A nanobody against the edge of an LSm8 sheet

The surface this nanobody covers on the amniote U6 snRNA-associated Sm-like protein LSm8 consists mainly of beta strands, bordered by a helix and loops. It offers an exposed strand edge, nonpolar patches and scattered charges.

Target sequence: MTSALENYINRTVAVITSDGRMIVGTLKGFDQTINLILDESHERVFSSSQGVEQVVLGLYIVRGDNV

Starting nanobody: EVQLLESGGGEVQPGGSLRLSCAASGFSVSTAFMSWYRQAPGKQREWVSTIQLNGVLDYAESVKGRFTISRDNAKNTLYLQMSSLRAEDTAVYYCAAVASWIVSVDDDPDNVYQYWGQGTLVTVKP

Folding the sequences together gives this model.
């Protein structure tokens, strides 16, 4: 399974977390527990007042236990 | 093979109601991030509603209070219940899904959805 993640290195990905967030960024790395390093990332937030909004995160680590 | 098949569109008078269905195959709607979008002629595609993995529901301001998104896990189907319909709701309605926890978005980073249905037309007579 971790070999499948290698195909995403340096690609822009969207990650759906278990707590319901959508994080978009360039995958720069991952480890054996599926912690992900995303560069130039943002959270895509859906709200009635702002519609679909991007909240800048920059360099962001998505924890493996949150995927 | 993943498919999304919309149905339920048609003509309706102002103030009327319709229920759109989006039958999914190839993944479970209970574990997917799914949304409804719509596109009126000559307009950009517009976000309508989202049901998140954890069941949180979000609506665009223009439809809040009139539309309800839901899913039926046994039928593997996403719904959009539309009421108090107005002429401005006339559009082709699309369901869209992210069925995986990680997806590539290289072709269009603003479009994160892996799968889209072909759309169902809703016409609200003026």
């Amino acid at each position: 399974m971790t070999s499948a993640l290698e195909n995403y290195i340096n690609r822009t990905v969207a990650v759906i977390t278990s707590d319901g967030r959508m994080i978009v960024g360039t995958l720069k790395g991952f480890d054996q527990t599926i912690n992900l390093i995303l560069d130039e990332s943002h959270e895509r937030v859906f709200s009635s007042s702002q519609g679909v909004e991007q909240v800048v995160l920059g360099l962001y680590i998505v924890r493996g236990d949150n995927v | 093979e993943v498919q999304l098949l919309e149905s339920g569109g048609g003509e309706v008078q102002p103030g009327g109601s319709l229920r759109l269905s989006c039958a999914a195959s190839g993944f479970s709607v209970s574990t997917a991030f799914m949304s409804w979008y719509r596109q009126a002629p000559g307009k950009q595609r517009e976000w309508v509603s989202t049901i998140q993995l954890n069941g949180v529901l979000d609506y665009a301001e223009s439809v809040k209070g009139r539309f309800t998104i839901s899913r039926d896990n046994a039928k593997n189907t996403l719904y959009l219940q539309m009421s108090s319909l107005r002429a401005e709701d006339t559009a082709v309605y699309y369901c869209a899904a992210v069925a995986s926890w990680i997806v590539s978005v290289d072709d269009d980073p603003d479009n994160v959805y892996q799968y889209w249905g072909q759309g169902t037309l809703v016409t609200v007579k003026p």

Numbering is sequential along each chain and follows no antibody scheme. The binder's CDR3 loop pairs with the target strand from Thr12 to Ile16, while binder Phe33, Trp47 and Asp58 gather around target Phe46. All structures are predicted, and all binding changes are computed from them rather than measured. Each mutant alters the binder and is built on, and compared with, the best design so far.

In Asp58Met+Asp106Ser, the first aspartate rests on target Phe46 and the second forms a salt bridge with target Arg11. Predicted binding is preserved, and the starting design stays. Met58 still meets Phe46, while Ser106 loses the bridge but hydrogen-bonds to the backbone of target Thr12, which may compensate.

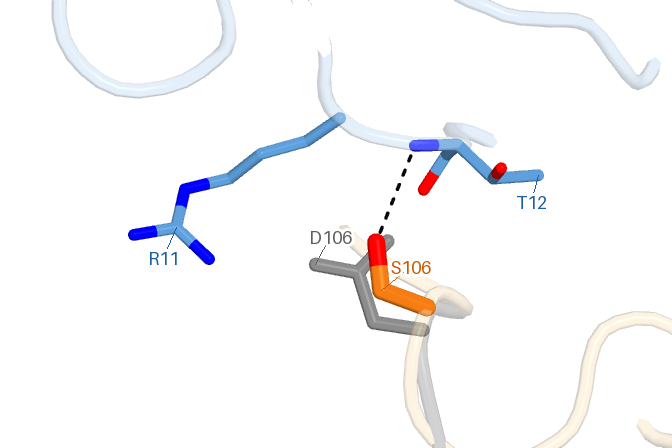
Asp106Ser beside target Arg11 and Thr12, with the old side chain gray, the new one orange and the target blue. Only one of the repeated predictions is pictured each time, with dashes for its possible hydrogen bonds; the text goes by what most predictions agree on, which may be fewer bonds.

Val105Ile+Asn111Thr alters a valine lying on target Thr12 and Val13 and an asparagine grazing target Arg44. The computed effect is unfavorable. Ile105 additionally reaches target Val24 and Thr111 remains peripheral, so the contacts do not explain the loss.

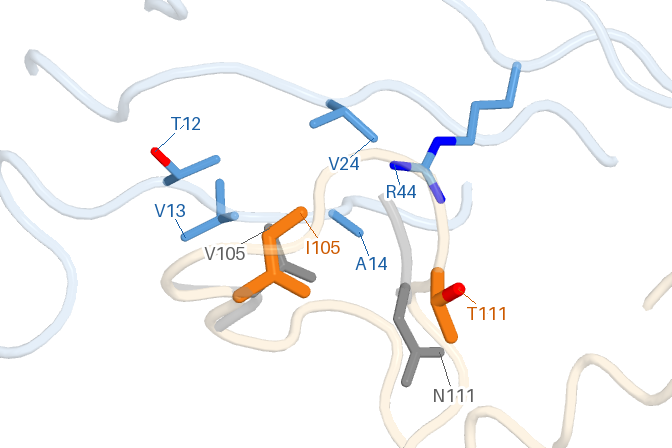
Val105Ile+Asn111Thr with target Thr12, Val13, Val24 and Arg44.

Val105Ile alone enlarges the same valine by one carbon. Should it be adopted, the target is expected to be held about equally tightly, so valine stays. The contact with target Val24 apparently adds little, and the preceding loss probably arises from Asn111Thr or the combination.

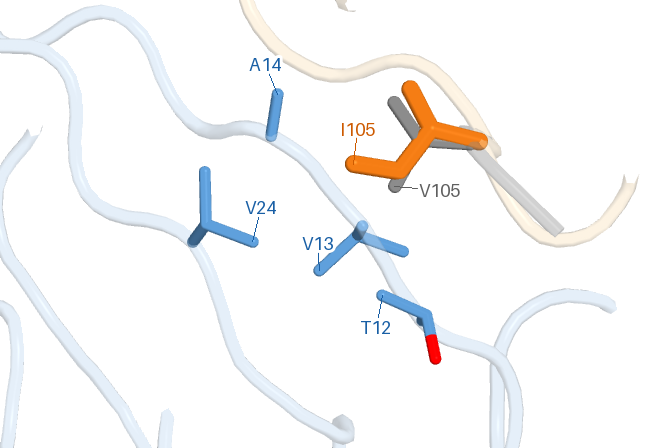
Val105Ile with target Thr12, Val13 and Val24.

Ser100Thr+Ser104Thr adds methyl groups to serines that respectively skim target Ile16 and rest on target Tyr8. Under this pair, modelled binding is essentially unaffected, and neither is kept. Thr104 also reaches target Arg11, but perhaps buries too little extra surface to matter.

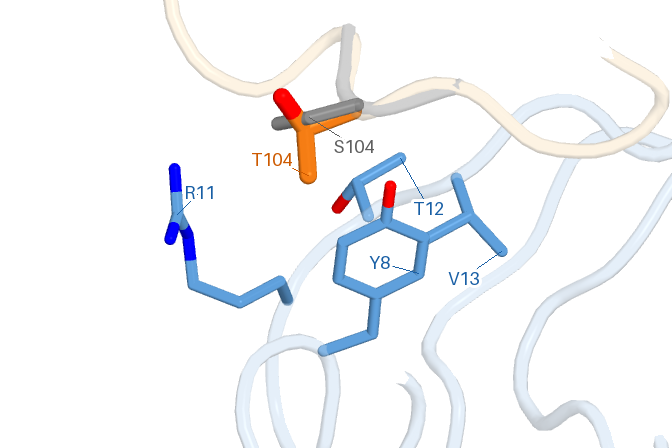
Ser104Thr with target Tyr8 and Arg11.

Ile102Leu moves the branch point of a side chain nestled against target Tyr8, Val13 and Val15. Predicted binding is preserved, and isoleucine stays. Leu102 loses Val15 but holds the other two, suggesting some tolerance of aliphatic shape.

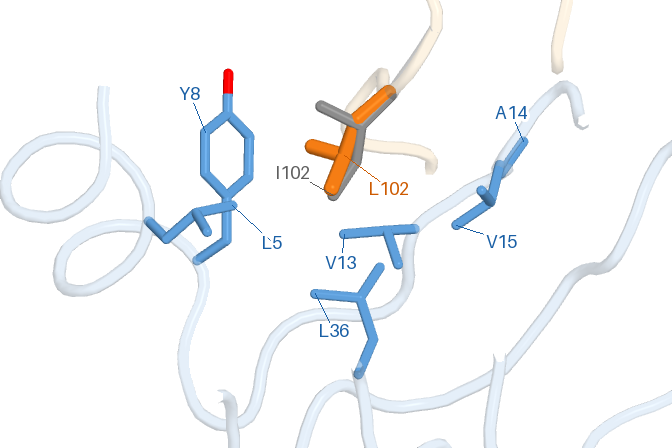
Ile102Leu with target Tyr8, Val13 and Val15.

Phe33Met+Ile102Leu also replaces the CDR1 ring that spans target Ile16, Met22 and Phe46. The predicted effect is unfavorable. Met33 retains only Met22, and since Ile102Leu alone is neutral, loss of the broad aromatic face is the likely cause.

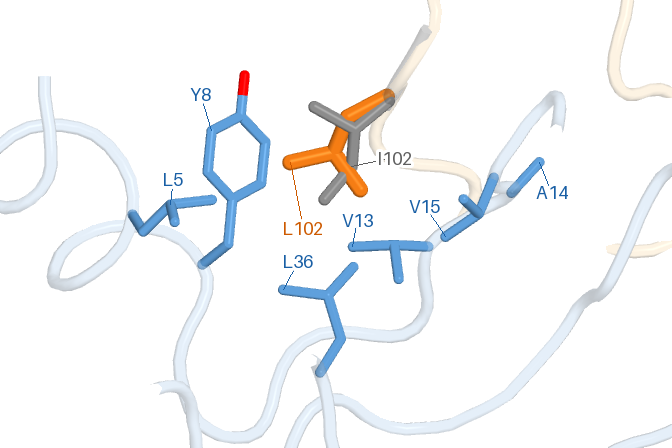
Ile102Leu in the double mutant, with target Leu5, Tyr8, Val13 and Val15.

Tyr59Asn shrinks a CDR2 residue at the fringe of target Ser47 and Ser48. With this mutation, the target is expected to be held more tightly, and the mutant becomes the best design so far. Asn59 is just as marginal, leaving the gain unexplained by contacts.

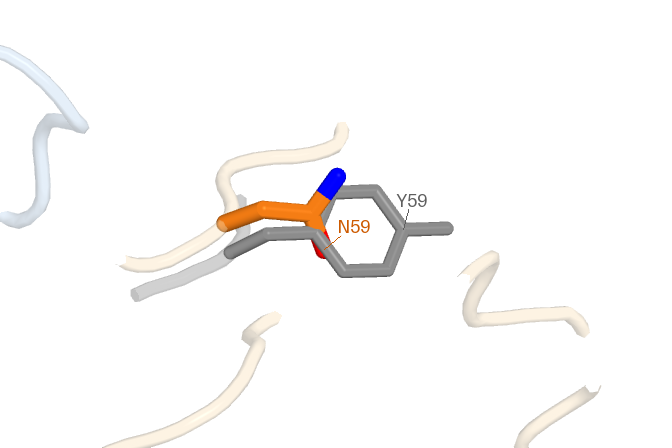
Tyr59Asn, with no target residue close enough to draw.

Ser104Met lengthens the side chain resting on target Tyr8. Computed binding is about the same, so serine stays. Met104 adds contact with target Arg11, a benefit possibly offset by the cost of ordering a flexible chain.

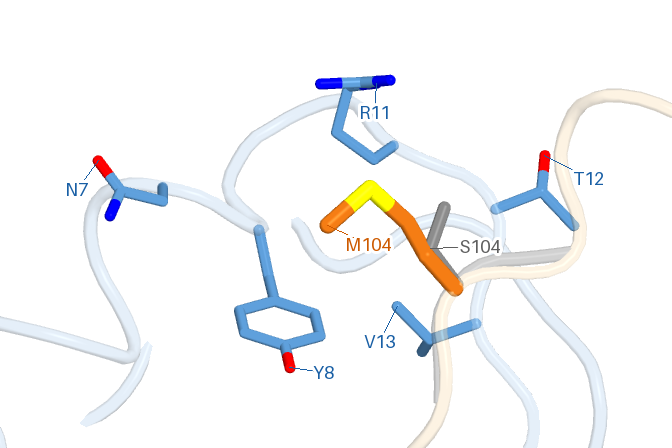
Ser104Met with target Asn7, Tyr8 and Arg11.

Asn59Tyr+Pro109Glu restores tyrosine near target Ser48 and replaces a proline whose backbone hydrogen-bonds to target Arg44. Predicted binding is impaired. Glu109 keeps that bond and Tyr59 gains a backbone bond to Ser48, but CDR3 loses some packing against target Tyr8, Arg11 and Ala14. Undoing Tyr59Asn plausibly contributes, as might a looser loop.

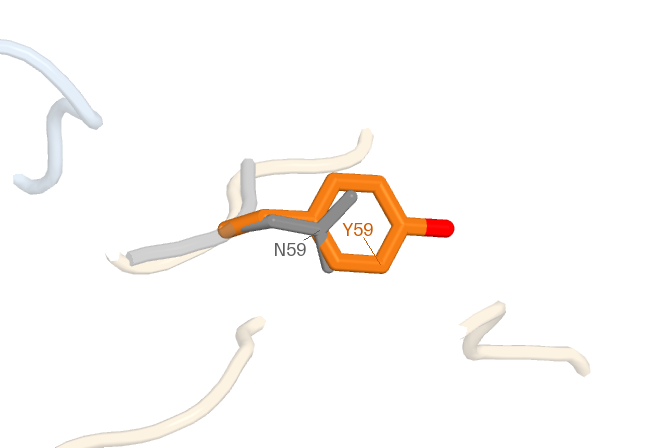
Asn59Tyr, with no target residue within drawing distance.

Tyr113Val removes a CDR3 ring that only brushes target Phe46. The computed effect is strongly unfavorable. Val113 makes no lasting target contact. So small a lost contact hardly explains the penalty, and the ring may instead support the conformation of CDR3.

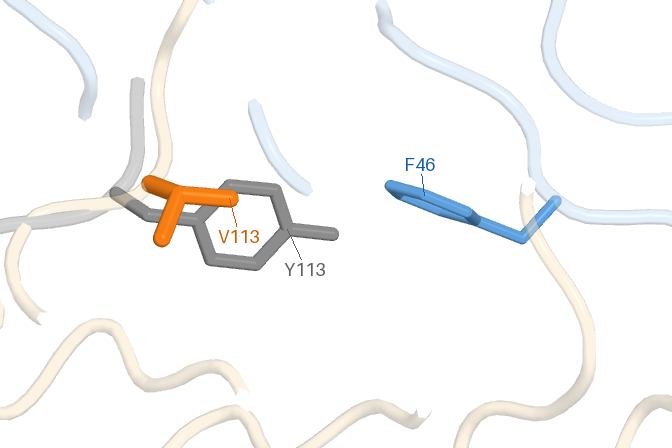
Tyr113Val with target Phe46.

Trp101Gly strips the side chain from a residue lodged among target Leu5, Val15, Ile34, Leu36 and Val67, its backbone paired with target Ile16. Should it be adopted, the target is expected to be held far more weakly. The mutant cannot be placed reliably on the target, consistent with the indole serving as a hydrophobic anchor.

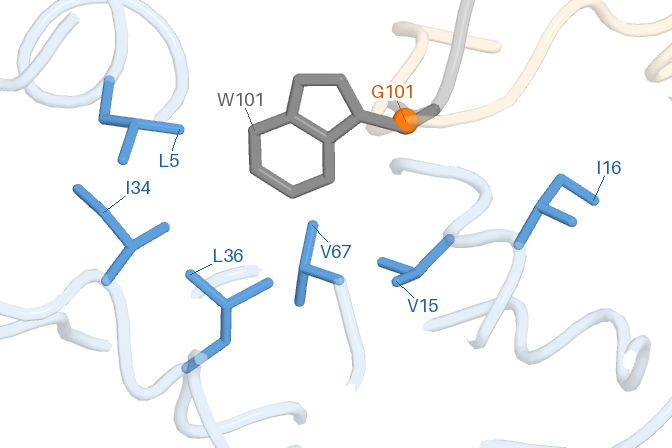
Trp101Gly with target Leu5, Val15, Ile16, Ile34, Leu36 and Val67.

Leu53Thr+Ser104Leu changes residues lying on target Ile16 and Tyr8, respectively. Under this pair, modelled binding is better, and both are carried forward. Thr53 keeps its contact, while Leu104 spans target Tyr8 and Arg11. Leucine may suit the ring and the arginine's aliphatic stem, but threonine and methionine reach the same partners without benefit, and neither mutation is tested alone.

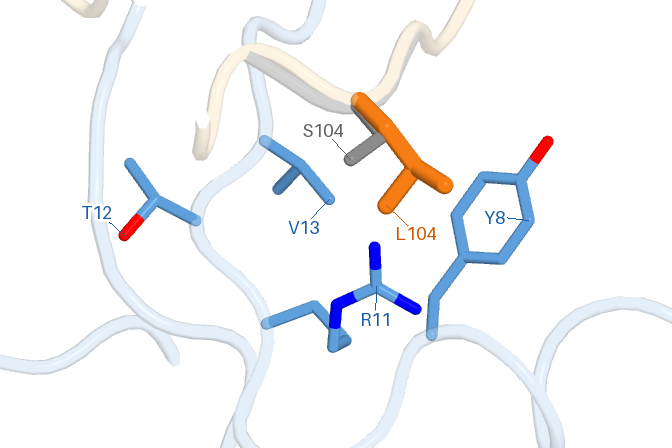
Ser104Leu with target Tyr8 and Arg11.

Tyr113Arg puts a positive charge in place of the ring bordering target Phe46. Predicted binding is severely impaired. Arg113 lies near target Arg11, and binder Trp47 loses target Gly51 and Val52. Repulsion may contribute, although the similar result with valine points to the missing ring as a shared cause.

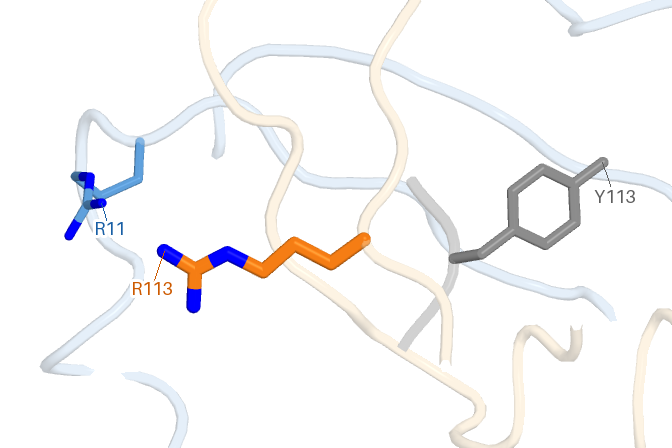
Tyr113Arg with target Arg11, the old binder laid onto the new pose.

Asp110Glu extends a residue whose backbone hydrogen-bonds to target Arg44. The computed effect is neutral, and aspartate stays. The bond persists, presumably because a main-chain interaction depends little on side-chain length.

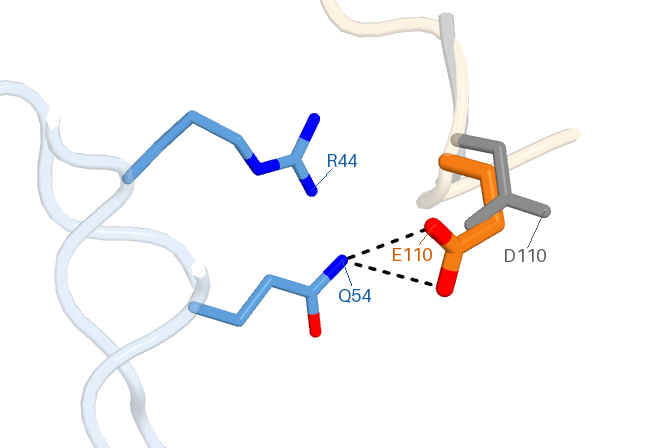
Asp110Glu with target Arg44 and Gln54.

Pro109Asp+Tyr113Phe changes the proline bonded to target Arg44 and the tyrosine beside target Phe46. With both adopted, the target is expected to be held more weakly. Phe113 settles against Phe46, but Asp109 disengages and binder Asp106 loses its salt bridge to target Arg11. Proline may help shape the loop, though the missing tyrosine hydroxyl could also matter.

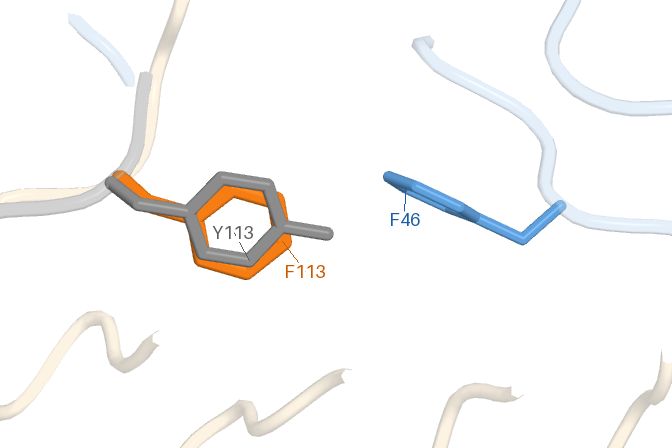
Tyr113Phe with target Phe46.

Phe33Glu+Asp58Leu replaces two neighbors of target Phe46, the first also covering target Ile16 and Met22. Under this pair, predicted binding is worse. Leu58 maintains its contact, whereas Glu33 scarcely reaches the target. A carboxylate is probably a poor substitute for a ring on this nonpolar patch.

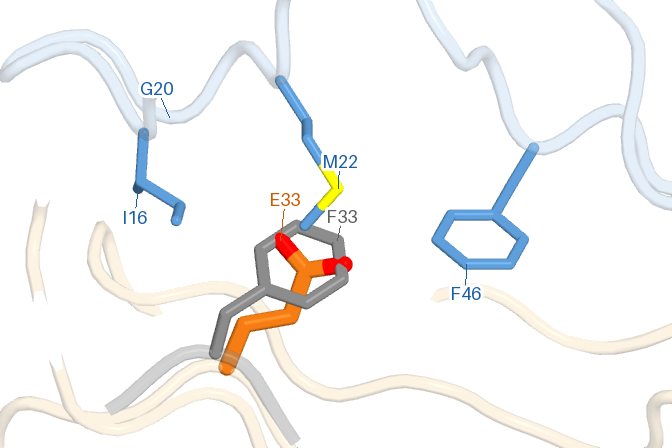
Phe33Glu with target Ile16, Gly20, Met22 and Phe46.

Asn59Gln+Ile102Trp enlarges the residue near target Ser47 and Ser48 and the one against target Tyr8, Val13 and Val15. Modelled binding is impaired. Gln59 stays peripheral, and Trp102 gains target Leu5 as binder Trp101 loses it. The adjacent indoles may compete for room, but Gln59 cannot be excluded as a cause.

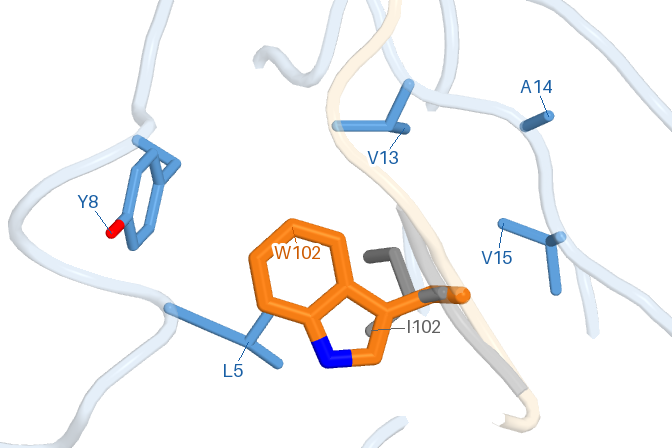
Ile102Trp with target Leu5, Tyr8, Val13 and Val15.

Thr53Met+Val112Trp alters a threonine on target Ile16 and a valine fitted against target Ala14 and Met22. The predicted effect is strongly unfavorable. Met53 retains Ile16, but Trp112 lies on target Arg44 and Phe46 instead, and binder Asp106 loses its salt bridge. The indole may be too large for the valine's site, although it is not tested alone.

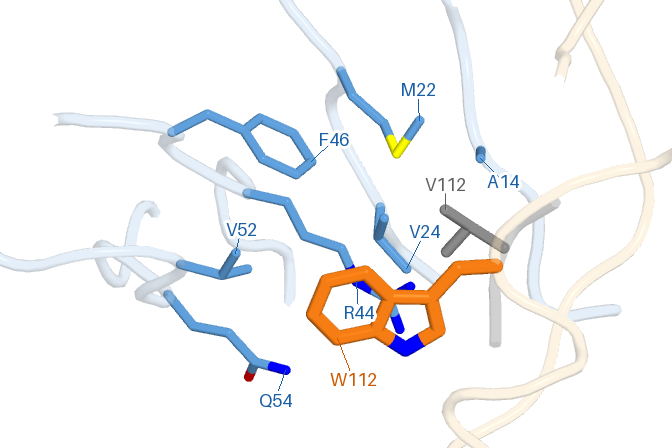
Val112Trp with target Ala14, Met22, Arg44 and Phe46.

Gln52Arg+Asn54Thr changes a CDR2 glutamine touching target Gly20 and an asparagine hydrogen-bonded to the backbone of target Asp19. With this pair, the target is expected to be held more tightly, and both are kept. Arg52 hydrogen-bonds to the Gly20 backbone, while Thr54 rests against Asp19. A positive charge near this acidic loop may help, but the two contributions cannot be separated.

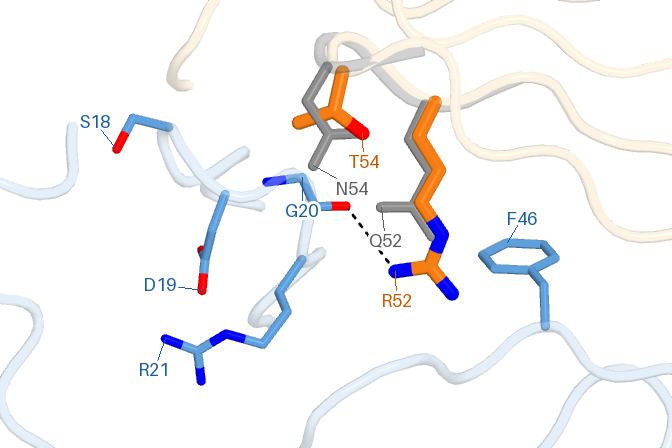
Gln52Arg+Asn54Thr with target Ser18, Asp19, Gly20 and Arg21.

The best design overall carries Gln52Arg+Leu53Thr+Asn54Thr+Tyr59Asn+Ser104Leu. Its predicted binding is far better than that of the start, and its interface is modelled with confidence.

Final nanobody: EVQLLESGGGEVQPGGSLRLSCAASGFSVSTAFMSWYRQAPGKQREWVSTIRTTGVLDNAESVKGRFTISRDNAKNTLYLQMSSLRAEDTAVYYCAAVASWIVLVDDDPDNVYQYWGQGTLVTVKP

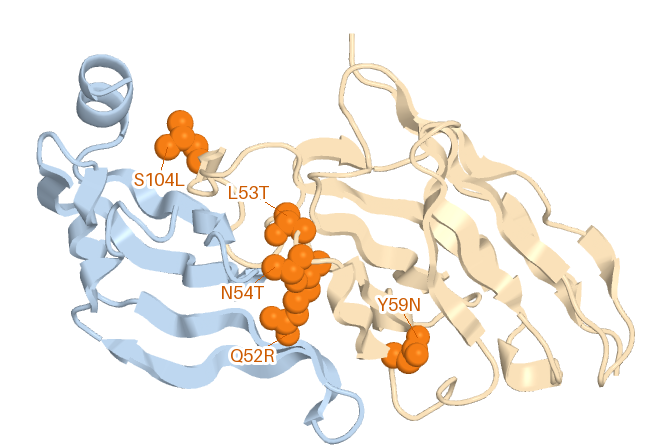
The final complex, with the target pale blue, the binder pale orange and side chains that differ from the start as orange spheres.

Against this target, the predictions favor a CDR3 whose residues 101, 103 and 105 pair through their backbones with target Ile16, Ala14 and Thr12. On the binder, they favor tryptophan at 101 as the anchor, medium aliphatic side chains at 102 and 105, and aromatic rings at 33 and 113. Binder Trp47 covers target Phe46 and its neighbors, though it is never varied. Binder Pro109 and a compact Val112 appear worth keeping, on evidence from paired mutations only.

Around this core, the predictions favor binder Asn59, Arg52 together with Thr54, and Thr53 together with Leu104. They weigh most heavily against removing the ring at 101 or 113 and against the bulky combination of Met53 and Trp112. Extra contact alone, as Ile105 and Met104 show, does not ensure better predicted binding.